Interviewer: A tyrosine sits on a strand of our target, at a site made of both strands and loops. The protein is the YcgL domain-containing protein P873_08430 from Xanthomonadales, and the binder is an 86-residue helical minibinder.

The target sequence is: MQAFVYKSLRRQGSYLYLARRDDFSTVPEPVLAPLGRLEFVLEFALTADRRLAQADPAVVRRNLTDRGFHLQVPPTMPDPMVDG

The starting design is: SEEEEEEERAARPYLTPAELRLIREIREQYRTAQPPPSPEQVRMARRIYRKAKRLVREPSVPRRAKRALRSVIPTFSILIPGIEEQ

In silico complex, binder last:
């Protein structure tokens, strides 16, 4: 299957994956609205053997199949290593 | 595509022809079901990635060029495991 990746300009480090190019109709408003303006970044073939740098491809594939989108957020920012 | 040609045109003063060819090749490899980039291609991509991150901070680089360079960064950071390692 193909995946279409968009970068959030408001939430840097967040990426939205879609199963169909420019089809945001499957994304709930509470997910879509905080991302603000989105720019297309890349298209890739999400094959069974495809590895990703920051996401689990099996999870991405399931979400694209079941929901039509996958939201990738950056690693957690509130690390309790700081004064907790 | 016209978008890719415009991006390459804006980035040309700041990336070599070889670097631009590699970006195009990597995008095509991932867009199709081809094998991932070779270790040599990954080493070259890591250098381009670091170069692009540096250039987007430079005051002398115009906004259009920075936009083109910023589109390269997530292509590599999403698709290439270990791209941020030194």

What kind of evidence are we discussing?

Designer: Every structure, and every gain, loss or lack of change in affinity, is a computed estimate rather than a measurement. Each mutant is compared with the baseline, the best design up to that point.

Interviewer: In the binder's fourth helix, L79 rests against target L42 and F44. What does L79Q do?

Designer: It is expected to reduce affinity. Glutamine keeps the contact with L42 but loses F44, and its polar amide probably suits this hydrophobic patch less well than leucine does.

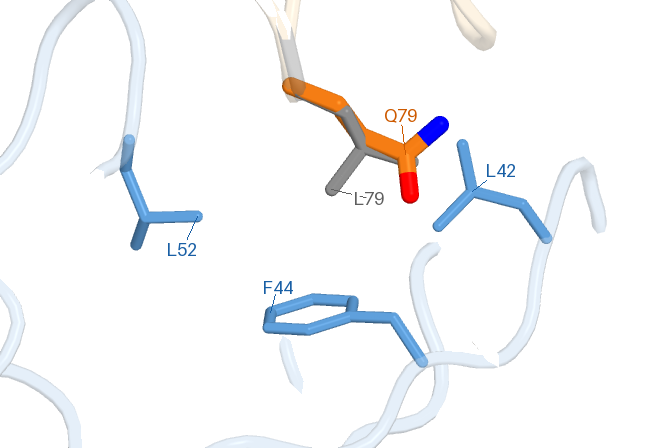
L79Q beside target L42, F44 and L52, with the old side chain gray, the new one orange and target residues blue. Throughout, dashed lines are the polar contacts of just the one model drawn; only those that persist from model to model count as bonds in the text.

Interviewer: Binder A33, in a loop, only grazes target A45, T47 and R50. How about A33G?

Designer: That is predicted to be neutral, so alanine stays. Glycine grazes the same residues, suggesting that the methyl group contributes little.

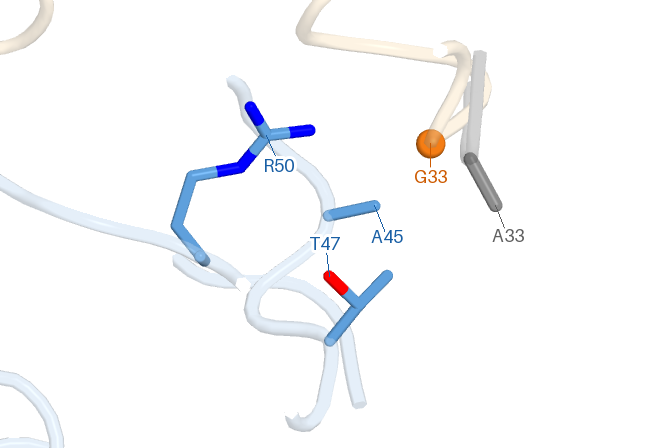
A33G with target A45, T47 and R50.

Interviewer: I78, in the binder's fourth helix, lies against that target tyrosine, Y15, and forms a backbone-to-backbone hydrogen bond with target A53. What happens with I78V?

Designer: The mutant is a poorer predicted binder. Valine keeps both interactions and adds contact with target Y17 and L42, while binder S77 gains a hydrogen bond to Y15. These contacts don't explain the decline.

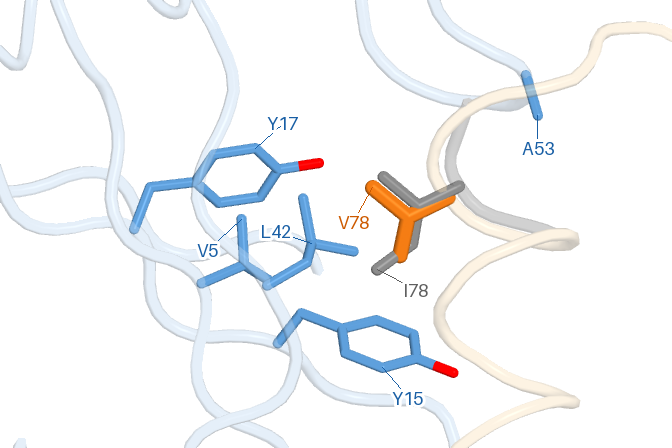
I78V among target V5, Y15, Y17, L42 and A53.

Interviewer: In the binder's second helix, Q29 just brushes target R50. And Q29S?

Designer: It is predicted to be deleterious. Serine brushes R50 too, so the interface offers no clear cause. One possibility is serine's weaker tendency to form a helix.

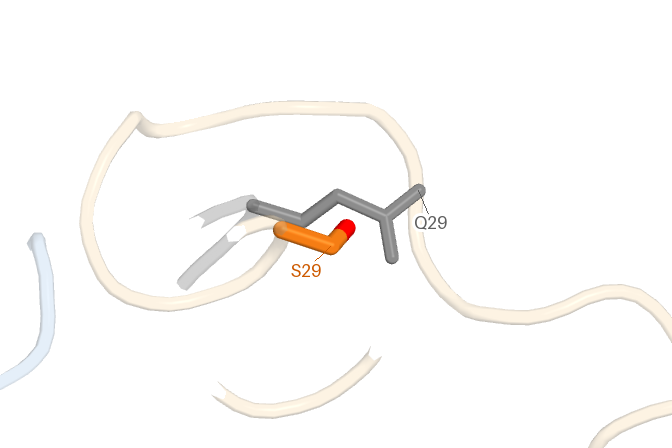
The Q29S mutation in the binder.

Interviewer: Binder P81 is a loop residue that leans on target A53. How does P81D fare?

Designer: Predicted affinity is about the same, and the baseline keeps proline. Aspartate makes only glancing contact with target R51 and A53, so its charge apparently finds no close partner.

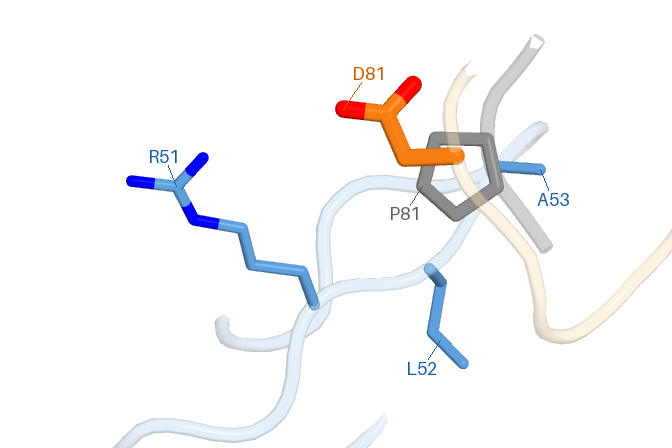
P81D near target R51, L52 and A53.

Interviewer: R31, in the binder's second helix, sits against target E43 and makes a backbone hydrogen bond to target Q2. What comes of R31N?

Designer: Affinity is expected to fall. Asparagine retains both interactions and even adds a hydrogen bond to E43. Losing a positive charge near that glutamate may cost more than the new bond returns.

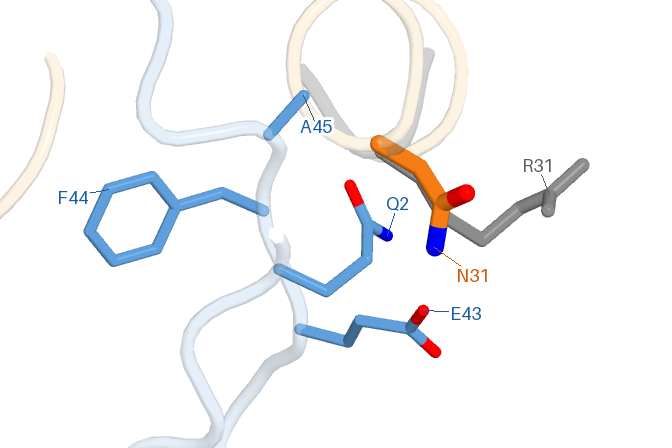
R31N with target Q2, E43, F44 and A45.

Interviewer: Its neighbor Y30 contacts target R50 and pairs its backbone with that of target A45. What about Y30W?

Designer: That gives a poorer predicted binder. Tryptophan keeps those interactions and reaches target F44 and L52, and both it and binder Q29 gain backbone hydrogen bonds to R50. The cause isn't evident, a reminder that extra contacts need not mean a better fit.

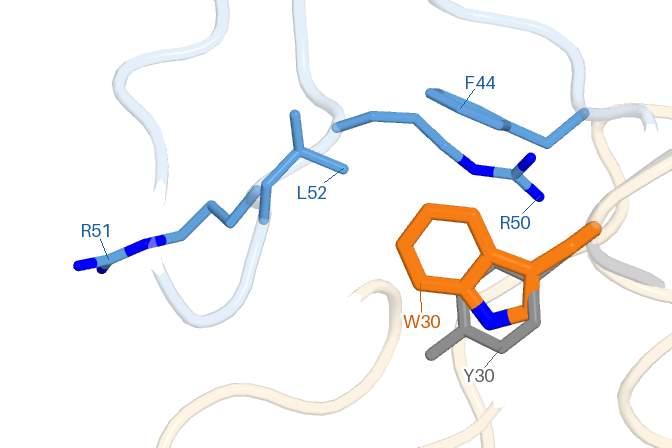
Y30W beside target F44, R50, R51 and L52.

Interviewer: Back at binder I78, with its side chain on target Y15 and its backbone bonded to A53, what does I78M do?

Designer: It is expected to reduce affinity. Methionine preserves both interactions and also touches target V5 and Y17. Since a smaller side chain and a more flexible one both fall short, isoleucine's particular shape may matter here.

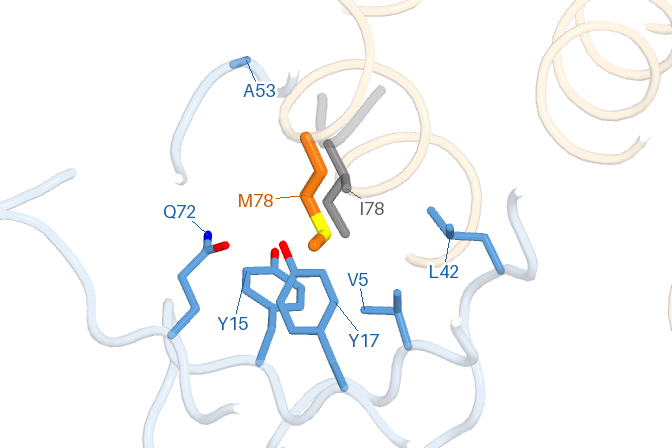
I78M among target V5, Y15, Y17, L42, A53 and Q72.

Interviewer: The binder's loop still has P81 against target A53. What happens with P81E?

Designer: This mutation is expected to enhance affinity, and it enters the baseline. Glutamate lies against target R51 and forms a salt bridge with it. Being one methylene longer than aspartate probably lets it reach the positive charge.

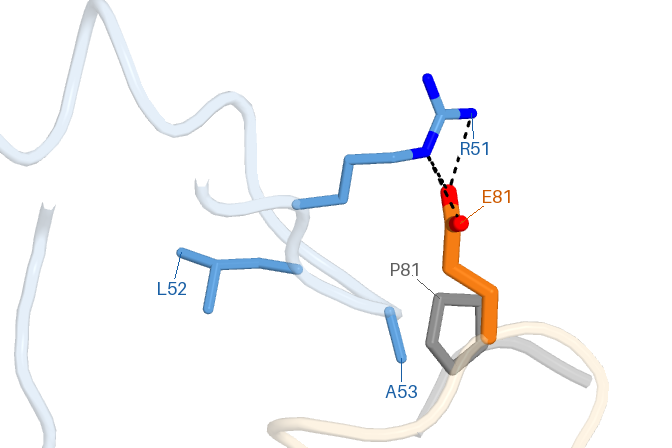
P81E near target R51, L52 and A53.

Interviewer: Binder R31 touches target E43 and hydrogen-bonds through its backbone to Q2. How does R31H compare with the new baseline?

Designer: It is a far poorer predicted binder. No reliable binding arrangement emerges, so I can't describe histidine's contacts. Like asparagine, histidine is shorter than arginine and usually uncharged, which suggests that length, positive charge or both matter near E43.

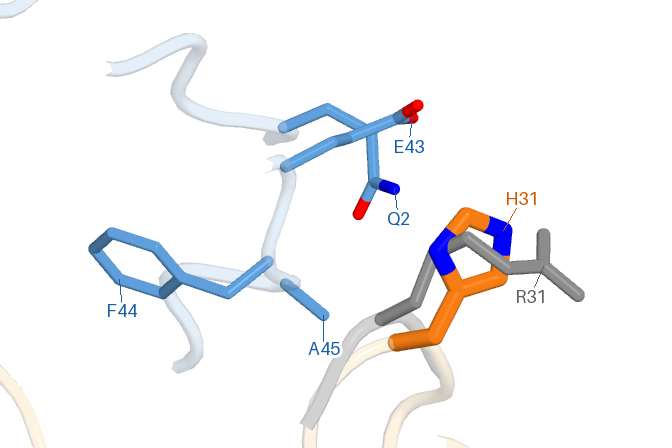
R31H with target Q2, E43, F44 and A45.

Interviewer: Binder E81 now has its salt bridge to target R51. What is the effect of E81R?

Designer: It is predicted to be strongly deleterious, and the binder's placement on the target becomes uncertain. The likely reason is that arginine replaces attraction to R51 with repulsion. Glutamate stays.

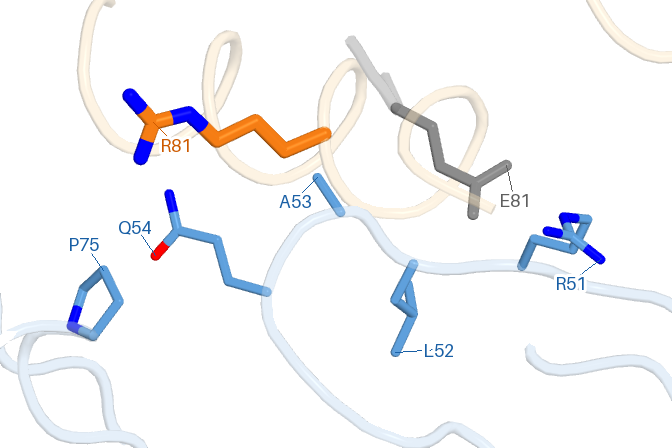
E81R laid onto the earlier design's pose, with target R51, L52, A53, Q54 and P75.

Interviewer: R70, in the binder's fourth helix, has marginal contact with target K7. What about R70F?

Designer: The prediction is essentially unchanged, and the mutation isn't kept. Phenylalanine also only skims K7, so this position seems peripheral to the interface.

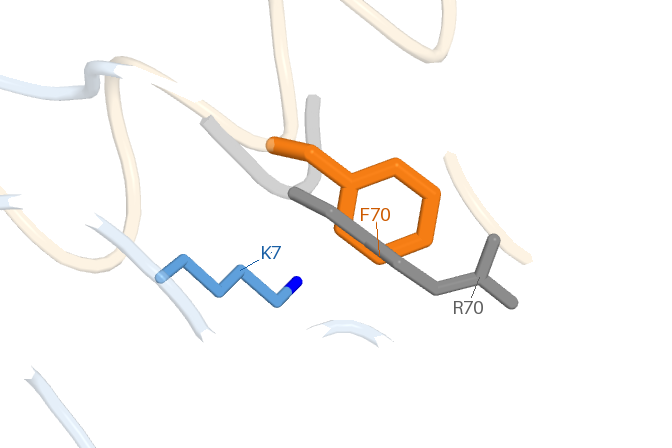
R70F beside target K7.

Interviewer: A turn along that helix, binder P74 rests on target Y15 and V41. How does P74D fare?

Designer: It is predicted to be beneficial and joins P81E in the baseline. Aspartate keeps both contacts, forms a salt bridge with target K7 and hydrogen-bonds to Y15, while binder T75 settles against target L42. The carboxylate probably satisfies polar partners that proline's ring cannot.

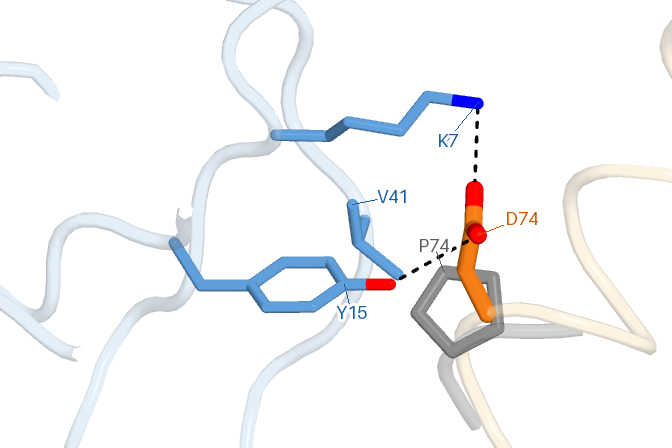
P74D with target K7, Y15 and V41.

Interviewer: Binder I80, in a loop, scarcely reaches target A53. What does I80K do?

Designer: It is expected to reduce affinity sharply. Lysine lies against target R51 and L52, but the salt bridge from binder E81 to R51 disappears. So do the hydrogen bond from binder D74 to target Y15 and a backbone hydrogen bond from binder S77 to target Q54. A positive charge beside R51 may displace the loop and disturb the adjoining helix.

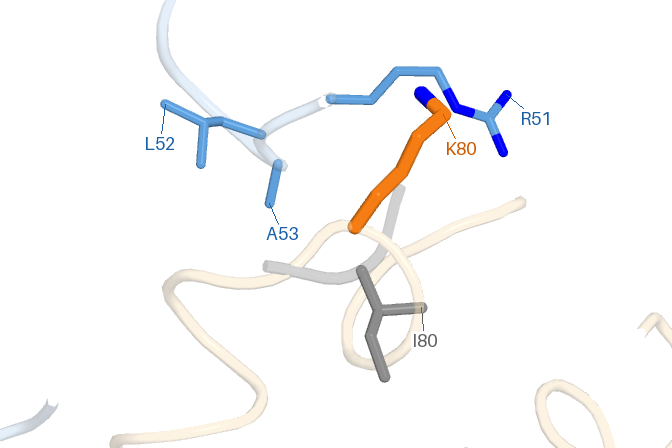
I80K near target R51, L52 and A53.

Interviewer: Return to binder A33, lightly touching target A45, T47 and R50. What comes of A33F?

Designer: The result is a poorer predicted binder. The ring presses on A45 and T47, and binder Q34 gains a backbone hydrogen bond to R50, but binder D74 loses contact with target V41. Given that glycine is tolerated, the problem may be bulk that shifts the binder.

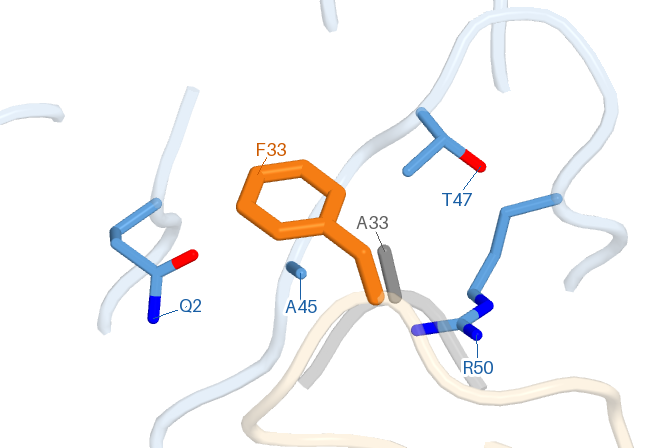
A33F with target Q2, A45, T47 and R50.

Interviewer: And I80F, where the binder's isoleucine has only that faint contact with target A53?

Designer: It is predicted to be deleterious. Phenylalanine's contact with A53 is also faint. Binder I78 picks up target V41, but binder T75 loses target L42 and binder L79 loses target F44. Both replacements at position 80 disrupt contacts elsewhere, so isoleucine may help position the fourth helix.

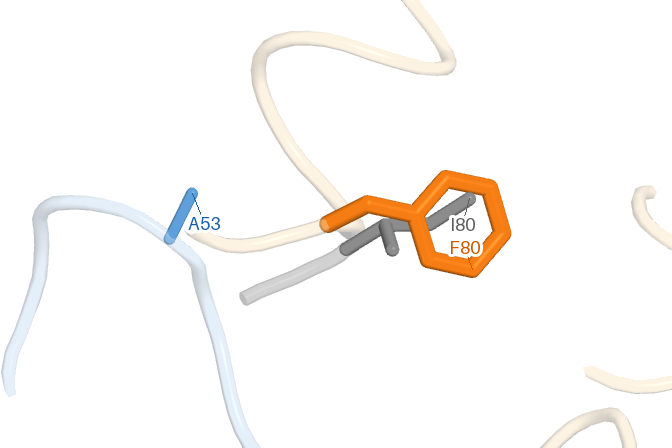
I80F beside target A53.

Interviewer: S71, in the binder's fourth helix, is just within reach of target V41. What happens with S71N?

Designer: The mutant is a better predicted binder and becomes the baseline. Asparagine hydrogen-bonds to the backbone of V41. Its longer side chain probably spans a gap to that strand that serine cannot.

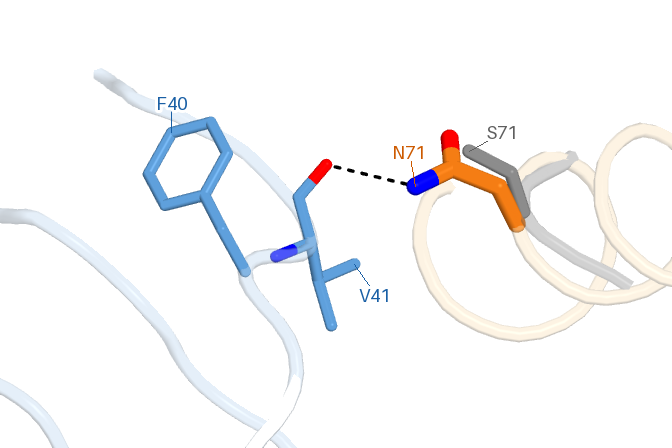
S71N with target F40 and V41.

Interviewer: Which design comes out best overall?

Designer: The one carrying S71N/P74D/P81E, a far better predicted binder than the starting design, with a confidently modelled interface.

Its sequence is: SEEEEEEERAARPYLTPAELRLIREIREQYRTAQPPPSPEQVRMARRIYRKAKRLVREPSVPRRAKRALRNVIDTFSILIEGIEEQ

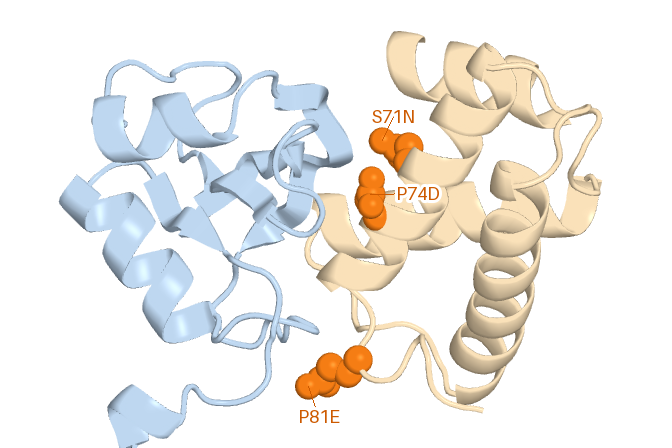
The whole final complex, with the target pale blue, the binder pale orange and the side chains changed by S71N/P74D/P81E as orange spheres.

Interviewer: So what does this target want from a binder?

Designer: The predictions favor a hydrophobic center bordered by polar side chains of the right reach and charge. In the center, binder I78 covers target Y15 and L42 while bonding to the backbone of A53, binder L79 covers target L42 and F44, and binder T75 also meets L42. Around them, the favored residues are asparagine at 71 for the backbone of target V41, aspartate at 74 for target K7 and Y15, and glutamate at 81 for target R51.

On the binder's second helix, they favor keeping Y30 against target R50 and R31 against target E43, with their backbone hydrogen bonds to target A45 and Q2. The final model also has binder S77 bonded to target Q54 and a salt bridge from binder E3 to target R21, though no mutant tests either position.

The predictions argue against positive charge at binder positions 80 and 81, a polar amide at 79, shorter neutral residues at 31, serine at 29, and added aromatic bulk at 30, 33 or 80. They also prefer isoleucine at 78 to valine or methionine. Touching more of this target is not enough: the predicted gains come where a side chain supplies a specific salt bridge or hydrogen bond and leaves the hydrophobic center intact.